# Side-chain replacements in an antibody Fv modelled against a SPIN-DOC-like zinc-finger protein

The target was a SPIN-DOC-like zinc-finger domain-containing protein from Bilateria, possibly a single domain of it. The binder was an antibody Fv, numbered sequentially along each chain. All structures and binding outcomes here came from computation, not experiment.

Target sequence: MVLSKRRKVDTEGRIFQERWKNNYFFWEVGGKPVCLICSQQVAVAKEYNIKRHYETHAEKYGEYTGQLRTQKLNELASSLQKQQAVFSKCRDTHEG

Starting heavy and light chains: VH: EVQLVESGGGLVKPGGSLKLSCAASGFTFSKYWMSWVRQTPEKRLEWVAMILSDGSSTYYPDSVKGRFTISRDNAKNTLYLQMSSLRSEDTAMYYCARNLKGSNFGYWGQGTLVTVSA VL: DIQMTQSPASQSASLGESVTITCLASQTVYDYLAWYQQKPGKSPQLLIYAADKLADGVPSRFSGSGSGTKFSFKISSLQAEDFVSYYCQQGWNLPYTFGGGTKLEIK

Predicted complex (target, then binder):
Amino acid sequence: MVLSKRRKVDTEGRIFQERWKNNYFFWEVGGKPVCLICSQQVAVAKEYNIKRHYETHAEKYGEYTGQLRTQKLNELASSLQKQQAVFSKCRDTHEG
Amino acid sequence: EVQLVESGGGLVKPGGSLKLSCAASGFTFSKYWMSWVRQTPEKRLEWVAMILSDGSSTYYPDSVKGRFTISRDNAKNTLYLQMSSLRSEDTAMYYCARNLKGSNFGYWGQGTLVTVSA
Amino acid sequence: DIQMTQSPASQSASLGESVTITCLASQTVYDYLAWYQQKPGKSPQLLIYAADKLADGVPSRFSGSGSGTKFSFKISSLQAEDFVSYYCQQGWNLPYTFGGGTKLEIK
């Protein structure tokens, strides 16, 4: 049985998209989309859900454009990465 | 109503210093990015400084970087521009501006004139 | 830096006519393009933002269009108070930059 194009589209519709980082300030954490602004997780990785969540921040965060937006994204993502590194160290000691 | 009132302009010799102030009223000052924009005698407009709403970051074009410092006091609803090492090409009307959508200048003060002349 | 080339530098026209002013950006600014009006002795005032959106209180005879690198600003049915100066400004990337201005003069 040949897999249909509809199954391929469904799989792609659940894959975190790189453009969501700069467009909506989202990051992928443990396979799930997480808002970098408020740390809330969105249950389903679909652009409609990501965009709708971002719209709650857009009045303030829509001000960041061009290089400023990229810089802000990197700042927020770096903070998340440092949190992940600290969590990994704590988890390793906990398992001991 | 939104009001922005600049002060501190005047005549200064090359190499001199001057500090401009902008008193803001009619809005929650601490929520907005603010900028200084100047207009030369030839009527050219030039953005010269921007500060984020909490004062955490400041930005300048190369023409003034290292010589101008933008700052804000959110408790006093006041924006500042400290200018040093002034040059004749810094002669301009200096406007305080409230940013709209980050990069647009939605409200402007009346301006304060800075003249740099030997 | 993104250079904004505004044309014409000056334009003569009569009451009731329409005029179009153009700005060319040296690189894409997407739709982050604003237009300002400046009356003699006054500060600039925002008319158009996001290329085509009217600021609050701006009469509908003013309009903007374009995206990317080419932008137009049009005044329909010119009124006496419209014979002043106009500037475009890109707000996509630092340093934010302005066009050289257009002075509109009555014939």
């Amino acid at each position: 049985m040949v897999l249909s194009k509809r199954r391929k589209v469904d799989t792609e519709g659940r894959i975190f998209q790189e453009r969501w980082k700069n467009n909506y300030f989202f990051w992928e954490v443990g396979g799930k989309p997480v808002c970098l602004i408020c740390s809330q997780q969105v249950a389903v990785a679909k652009e409609y859900n990501i965009k709708r969540h971002y719209e709650t921040h857009a009045e303030k965060y829509g001000e960041y454009t061009g290089q400023l937006r990229t810089q802000k994204l990197n700042e927020l993502a770096s903070s998340l990465q440092k949190q992940q590194a600290v969590f990994s160290k704590c988890r390793d000691t906990h398992e001991g | 109503e939104v009001q922005l009132v600049e002060s501190g302009g005047g005549l200064v010799k090359p190499g001199g210093s001057l500090k401009l102030s902008c008193a803001a009223s009619g809005f929650t000052f601490s929520k907005y990015w603010m900028s200084w924009v100047r207009q030369t005698p030839e009527k050219r407009l030039e953005w010269v400084a921007m500060i984020l709403s909490d004062g955490s970051s400041t930005y300048y074009p190369d023409s003034v970087k290292g010589r101008f410092t933008i700052s804000r006091d959110n408790a006093k609803n006041t924006l500042y521009l400290q200018m040093s090492s002034l040059r004749s090409e810094d002669t301009a009307m200096y406007y305080c501006a409230r940013n709209l959508k980050g990069s647009n200048f939605g409200y402007w003060g009346q301006g304060t004139l800075v003249t740099v002349s030997a | 830096d993104i250079q904004m080339t505004q044309s014409p530098a000056s334009q003569s026209a009569s009451l009731g006519e329409s005029v179009t002013i153009t700005c060319l950006a040296s690189q894409t600014v997407y739709d982050y393009l604003a237009w300002y009006q400046q009356k003699p002795g006054k500060s600039p005032q925002l008319l158009i933002y996001a290329a085509d959106k009217l600021a609050d209180g701006v009469p509908s005879r003013f309009s903007g269009s374009g995206s990317g690198t080419k932008f137009s600003f049009k005044i329909s049915s010119l009124q006496a108070e419209d014979f002043v100066s106009y500037y475009c400004q890109q707000g996509w990337n630092l340093p934010y930059t302005f066009g050289g201005g257009t002075k509109l003069e009555i014939k």

The site comprised target Glu59, Glu63, Gln67, Leu68 and Gln71 in helices, and Tyr64, Thr65 and Gly66 in a loop. Initially, the heavy chain contacted Glu63, Tyr64 and Leu68, and the light chain Thr65, Gly66 and Gln67. Each variant was built on and compared with the current lead, at first the starting design.

## Heavy p.Leu52Phe and light p.Tyr32Asn

With heavy p.Leu52Phe and light p.Tyr32Asn, recognition of the target was predicted to continue essentially unaltered. In CDR-H2, phenylalanine lay against target Tyr64 as leucine had. In CDR-L1, the smaller asparagine only grazed target Thr65, on which tyrosine had rested. Heavy Gly102 also lost its backbone hydrogen bond to target Glu63. Neither replacement was retained.

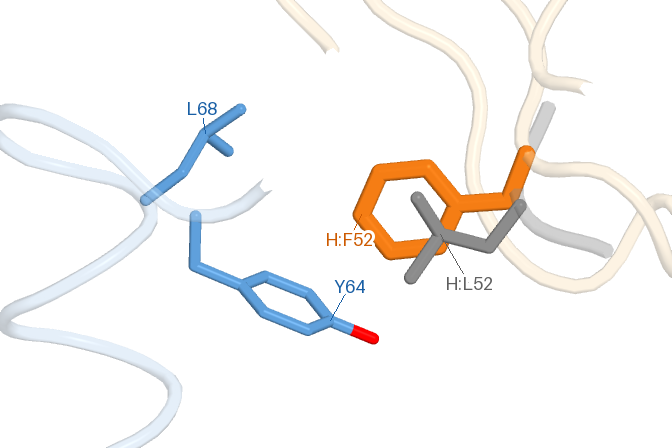
Heavy p.Leu52Phe beside target Tyr64 and Leu68, with the old side chain gray, the new one orange and target residues blue. Each close-up shows one of several predicted models, with close polar atoms joined by dashes; the text goes by what most predictions agree on, which may be fewer bonds.

## Heavy p.Trp33Tyr and heavy p.Gly102His

Introducing heavy p.Trp33Tyr and p.Gly102His gave much looser predicted binding. Trp33 in CDR-H1 had spanned target Glu63, Tyr64 and Leu68, while Gly102 in CDR-H3 had bonded to Glu63 through its backbone. The variant could not be placed reliably, so the loss could not be traced to either replacement. Both were discarded.

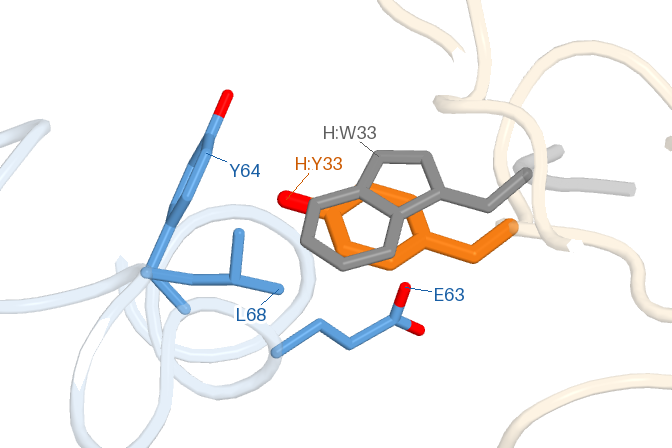
Heavy p.Trp33Tyr with target Glu63, Tyr64 and Leu68.

## Heavy p.Gly102Asn

This variant carried heavy p.Gly102Asn; predicted affinity roughly matched the current lead. The backbone hydrogen bond to target Glu63 gave way to a marginal contact, suggesting that neither glycine nor that bond was essential here. The lead kept glycine.

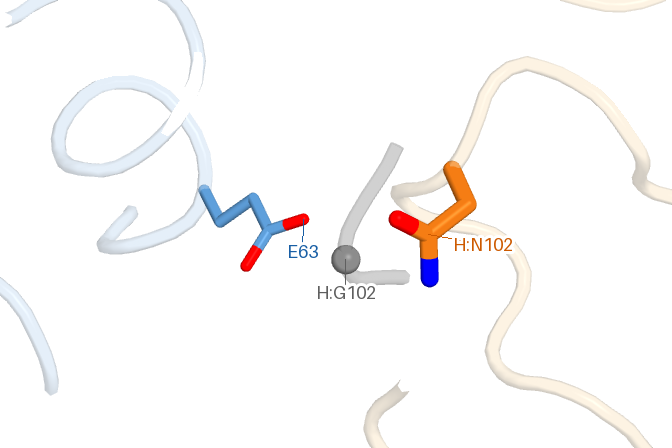
Heavy p.Gly102Asn near target Glu63, with the old binder superposed on the new pose.

## Heavy p.Trp33Tyr

With heavy p.Trp33Tyr alone, recognition was predicted to deteriorate. Again no dependable pose emerged. Tyrosine's single ring plausibly could not cover target Glu63, Tyr64 and Leu68 as the broader indole had, and tryptophan stayed.

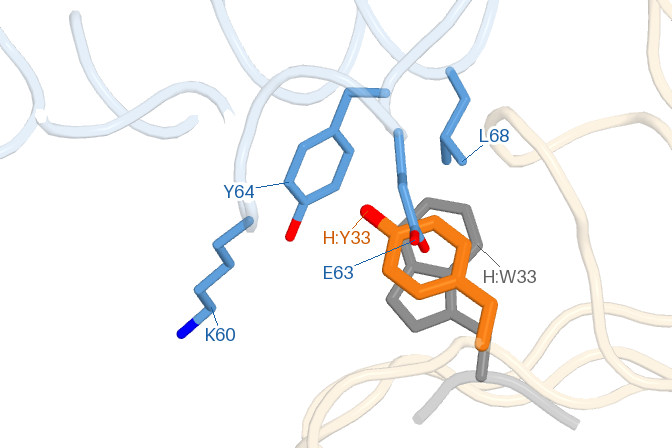
Heavy p.Trp33Tyr with target Lys60, Glu63, Tyr64 and Leu68.

## Light p.Leu94Lys

Introducing light p.Leu94Lys left predicted binding about steady. Leucine in CDR-L3 had only brushed target Gln67 and Leu68, whereas lysine, with its long aliphatic stem and polar tip, packed against Leu68 and hydrogen-bonded to Gln67. Heavy Trp33 gained a hydrogen bond to target Glu63 as heavy Gly102 lost its own. The added contacts brought no net benefit, and lysine was not kept.

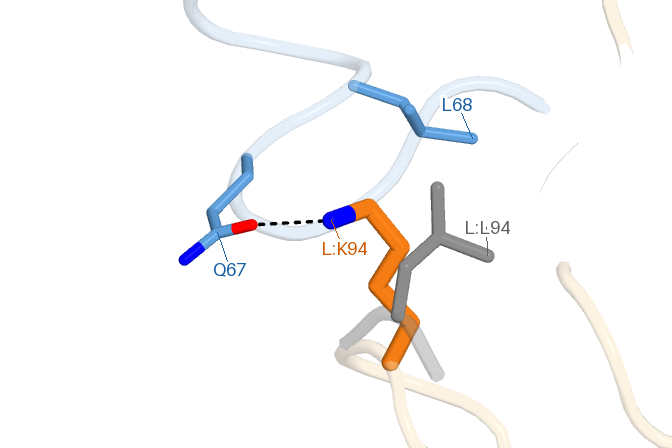
Light p.Leu94Lys with target Gln67 and Leu68.

## Light p.Tyr32His

This variant carried light p.Tyr32His; computed affinity was close to that of the current lead. Histidine rested on target Thr65 as tyrosine had, so a smaller ring apparently sufficed. The lead was unchanged.

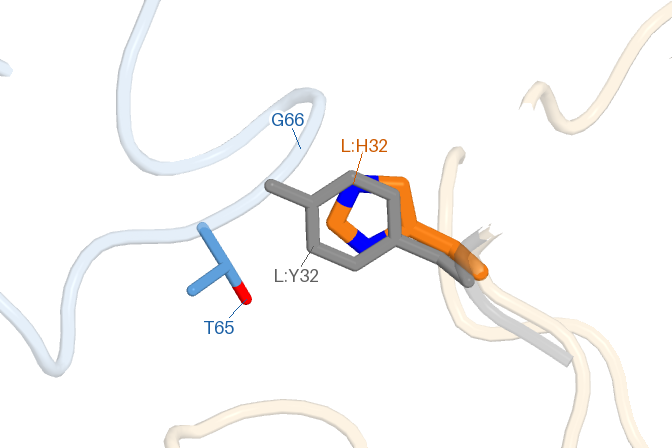
Light p.Tyr32His near target Thr65 and Gly66, with the old binder superposed on the new pose.

## Heavy p.Leu52Trp and light p.Trp92Thr

With heavy p.Leu52Trp and light p.Trp92Thr, recognition was predicted to weaken. Heavy position 52 still contacted target Tyr64. Light Trp92 in CDR-L3 had packed against and hydrogen-bonded with target Thr65 and Gly66, but threonine made only a backbone-to-backbone bond with Gln67.

Light Leu94 gained a backbone bond to target Gln67, while light Gly91 lost its bond to Thr65 and light Asn93 lost its bond and packing with Gln67. Removing the indole from the target loop was a plausible cause, although neither replacement was tested alone. Both were dropped.

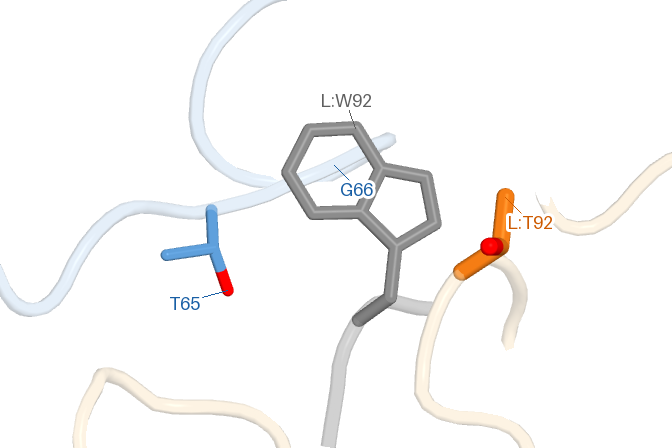
Light p.Trp92Thr with target Thr65 and Gly66.

## Heavy p.Ser103Gln and light p.Tyr96Phe

Introducing heavy p.Ser103Gln and light p.Tyr96Phe gave little change in predicted binding. Glutamine in CDR-H3, like serine, merely skimmed target Thr65. Removing the tyrosine hydroxyl in CDR-L3 ended faint contacts with target Thr65 and Leu68. Both positions appeared peripheral, and neither replacement was adopted.

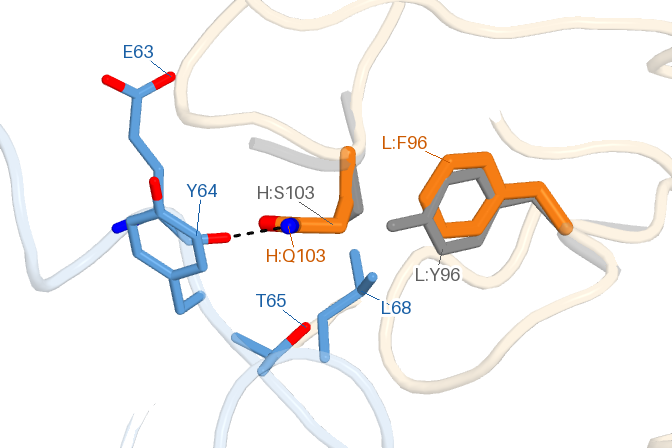
Heavy p.Ser103Gln and light p.Tyr96Phe with target Glu63, Tyr64, Thr65 and Leu68.

## Heavy p.Met50Trp

This variant carried heavy p.Met50Trp; predicted affinity fell far below the current lead. Methionine in CDR-H2 had scarcely reached target Leu68, and tryptophan yielded no trustworthy pose. The rigid indole may have crowded a space that accommodated a flexible chain. Methionine was retained.

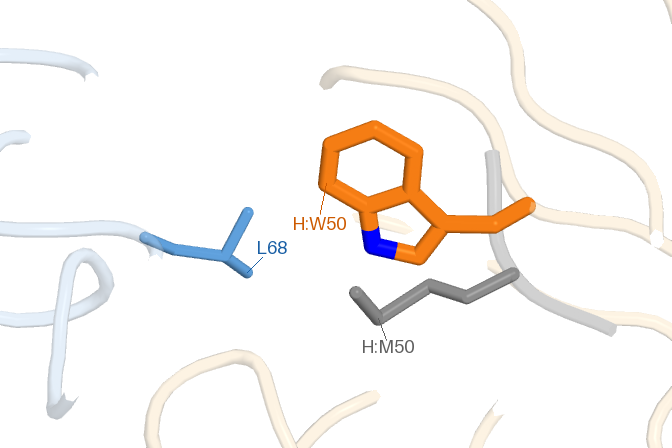
Heavy p.Met50Trp with target Leu68.

## Heavy p.Leu52Arg

With heavy p.Leu52Arg, recognition was predicted to remain about the same. Arginine preserved packing on target Tyr64 and added hydrogen bonds to that residue and to the target Lys60 backbone.

The pose shifted: the heavy Lys101 backbone bonded to target Glu63 and Thr65, and light Tyr32 met target Gly66. However, light Gly91 and Trp92 lost their backbone bonds to Thr65, and Trp92 its packing there. Gains and losses seemingly cancelled, and leucine stayed.

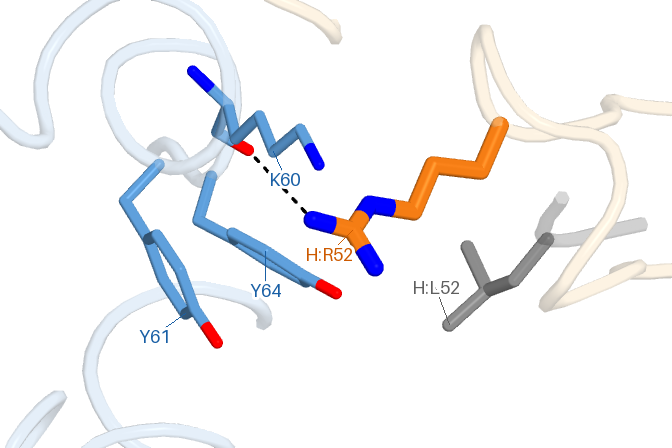
Heavy p.Leu52Arg with target Lys60, Tyr61 and Tyr64.

## Light p.Tyr32Leu

Introducing light p.Tyr32Leu gave tighter predicted binding, and the variant became the current lead. Leucine packed on target Thr65 as tyrosine had, but the surrounding contacts rearranged. Backbone hydrogen bonds formed from heavy Lys101 to target Glu63 and from light Trp92 and Leu94 to target Gln67. Light Gly91 and Trp92 gave up their bonds to Thr65, and Trp92 no longer packed there.

A compact, branched hydrocarbon may have suited the threonine methyl group while letting the neighbouring loops settle more favorably.

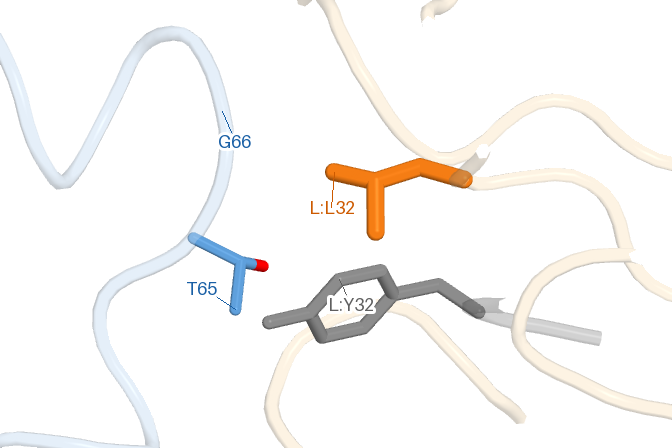
Light p.Tyr32Leu with target Thr65 and Gly66.

## Light p.Leu32Gly

This variant carried light p.Leu32Gly; predicted affinity decreased relative to the current lead. Without a side chain, the position had no persistent target contact. Leucine's advantage therefore seemed to involve covering target Thr65 as well as being smaller than tyrosine, and it was kept.

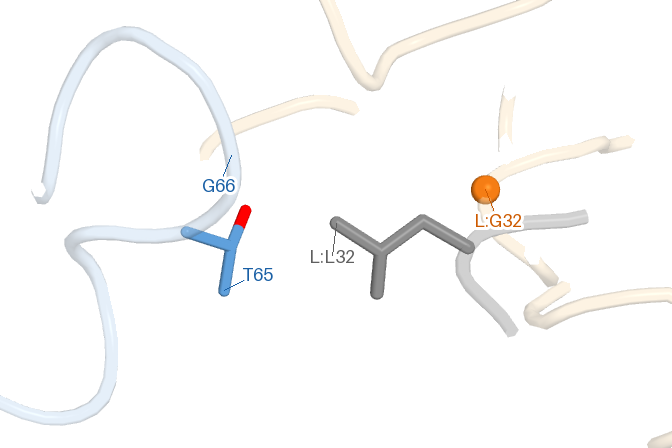
Light p.Leu32Gly with target Thr65 and Gly66.

## Heavy p.Trp33Tyr with light Leu32

With heavy p.Trp33Tyr made on the current lead, recognition was predicted to deteriorate sharply. Tyrosine kept contact with target Glu63 and Tyr64 but no longer packed against Leu68. Heavy Met50 packed on Leu68 instead, and heavy Ser103 hydrogen-bonded to target Thr65, without compensating. This supported the inference that the indole's reach mattered, and tryptophan remained.

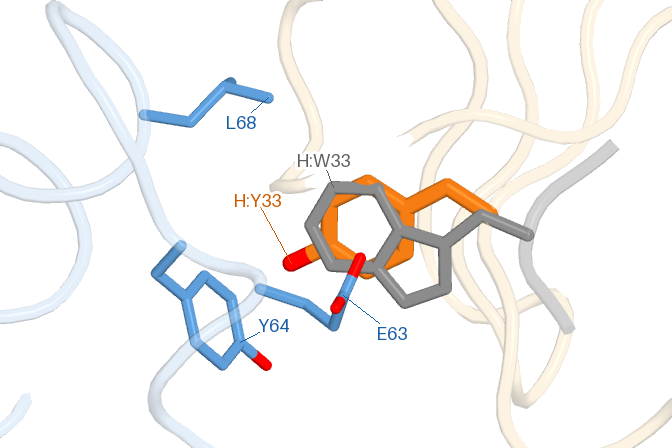
Heavy p.Trp33Tyr with target Glu63, Tyr64 and Leu68.

## Light p.Asn93Ala and light p.Leu94Tyr

Introducing light p.Asn93Ala and p.Leu94Tyr gave tighter predicted binding, and both passed into the current lead alongside light Leu32. Alanine packed against target Gln67, which asparagine had by then only grazed. Tyrosine kept the packing on target Leu68 but lost leucine's backbone bond to Gln67. Closer nonpolar contact along this helix may have outweighed that loss, although neither replacement could be credited separately.

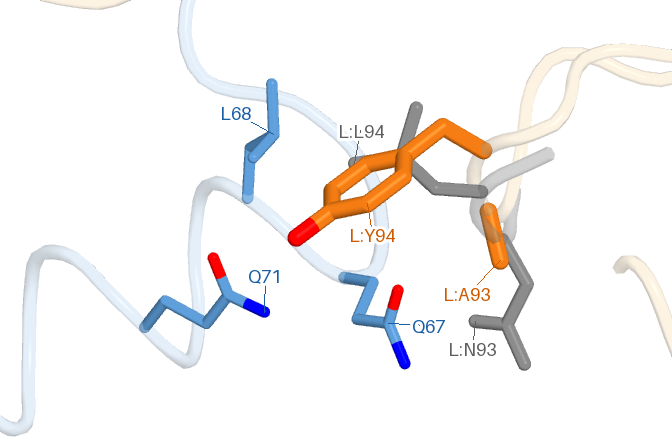
Light p.Asn93Ala and p.Leu94Tyr with target Gln67, Leu68 and Gln71.

## Light p.Leu32Asp and light p.Tyr96Val

This variant carried light p.Leu32Asp and p.Tyr96Val; predicted affinity dropped steeply from the current lead. Aspartate barely reached target Thr65, valine lost tyrosine's slight contact with target Leu68, and heavy Lys101 lost its backbone bond to target Glu63. A carboxylate was probably a poor substitute for hydrophobic packing, but removing the Tyr96 ring could also have contributed. Both were rejected.

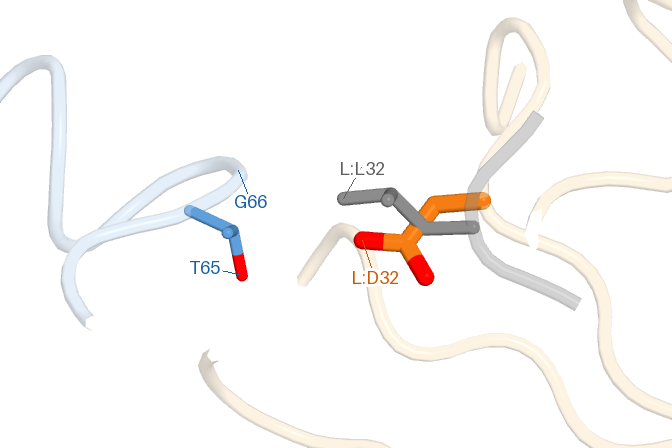
Light p.Leu32Asp with target Thr65 and Gly66.

## Heavy p.Lys31Ala and heavy p.Leu100Ala

With heavy p.Lys31Ala and p.Leu100Ala, recognition was predicted to decline. Shortening Lys31 in CDR-H1 ended a slight contact with target Glu59, while position 100 in CDR-H3 stayed marginally in touch with target Glu63. Heavy Lys101 again lost its bond to Glu63. Reduced charge attraction or weaker loop support could have been responsible, and neither alanine was retained.

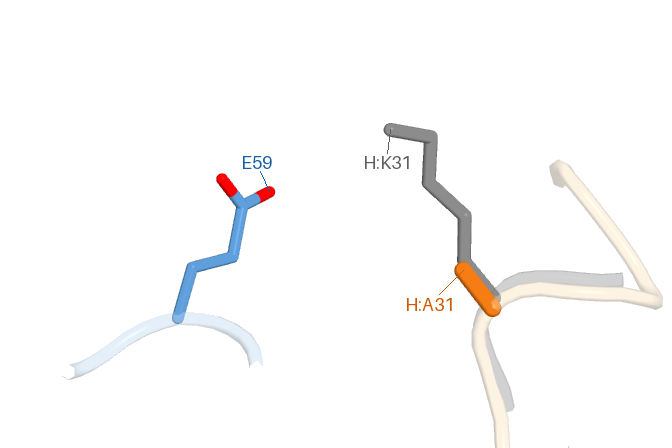
Heavy p.Lys31Ala with target Glu59.

## Heavy p.Gly102Pro

Introducing heavy p.Gly102Pro gave far looser predicted binding, and glycine stayed. Proline, which lacks a backbone NH, lost the bond to target Glu63 and packed on target Thr65 instead. The heavy Lys101 bond to Glu63 and the light Leu32 packing on Thr65 also disappeared. Because asparagine had been tolerated in the starting design despite losing the Gly102 bond, this wider disruption was the likelier cause.

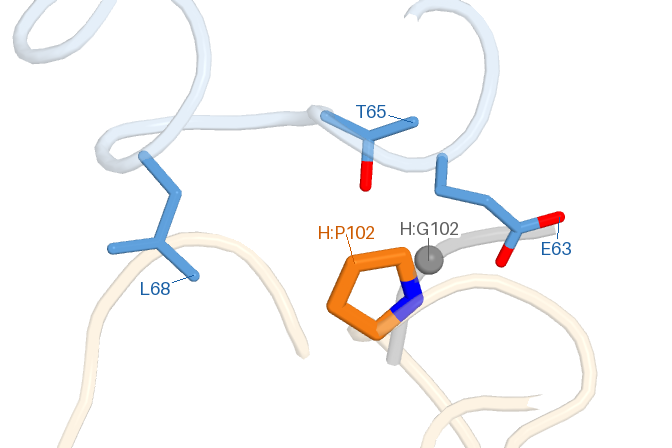
Heavy p.Gly102Pro with target Glu63, Thr65 and Leu68.

## Final design and preferences of the site

The best design combined light p.Tyr32Leu, p.Asn93Ala and p.Leu94Tyr with the original heavy chain. It was predicted to bind far better than the starting design, with moderate confidence in the modelled interface.

Final heavy and light chains: VH: EVQLVESGGGLVKPGGSLKLSCAASGFTFSKYWMSWVRQTPEKRLEWVAMILSDGSSTYYPDSVKGRFTISRDNAKNTLYLQMSSLRSEDTAMYYCARNLKGSNFGYWGQGTLVTVSA VL: DIQMTQSPASQSASLGESVTITCLASQTVYDLLAWYQQKPGKSPQLLIYAADKLADGVPSRFSGSGSGTKFSFKISSLQAEDFVSYYCQQGWAYPYTFGGGTKLEIK

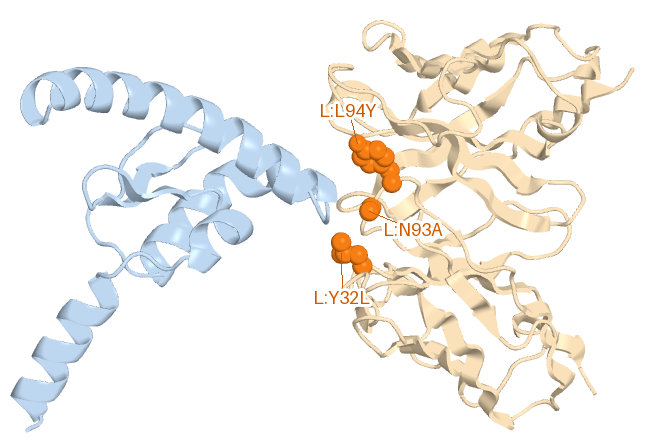
The final complex, with the target pale blue, the binder pale orange and side chains differing from the start as orange spheres.

On the heavy chain, the predictions favored tryptophan at position 33, spanning target Glu63, Tyr64 and Leu68, and a CDR-H3 that presented the Lys101 and Gly102 backbone to Glu63. Position 52 packed on target Tyr64 and tolerated arginine as well as leucine. Tyr59, never varied, packed on target Leu68.

On the light chain, they favored a medium-sized aliphatic residue at position 32 against target Thr65, Trp92 over Gly66 with its backbone bonded to Gln67, and the small Ala93 and aromatic Tyr94 together against Gln67 and Leu68.

They disfavored tyrosine at heavy 33, tryptophan at heavy 50, proline at heavy 102 and glycine at light 32. Paired changes also argued against aspartate at light 32 with valine at 96, threonine at light 92 with tryptophan at heavy 52, and truncating heavy Lys31 and Leu100 together. Overall, the predictions favored fitted nonpolar packing and backbone hydrogen bonds, whereas extra side-chain hydrogen bonds brought no net gain.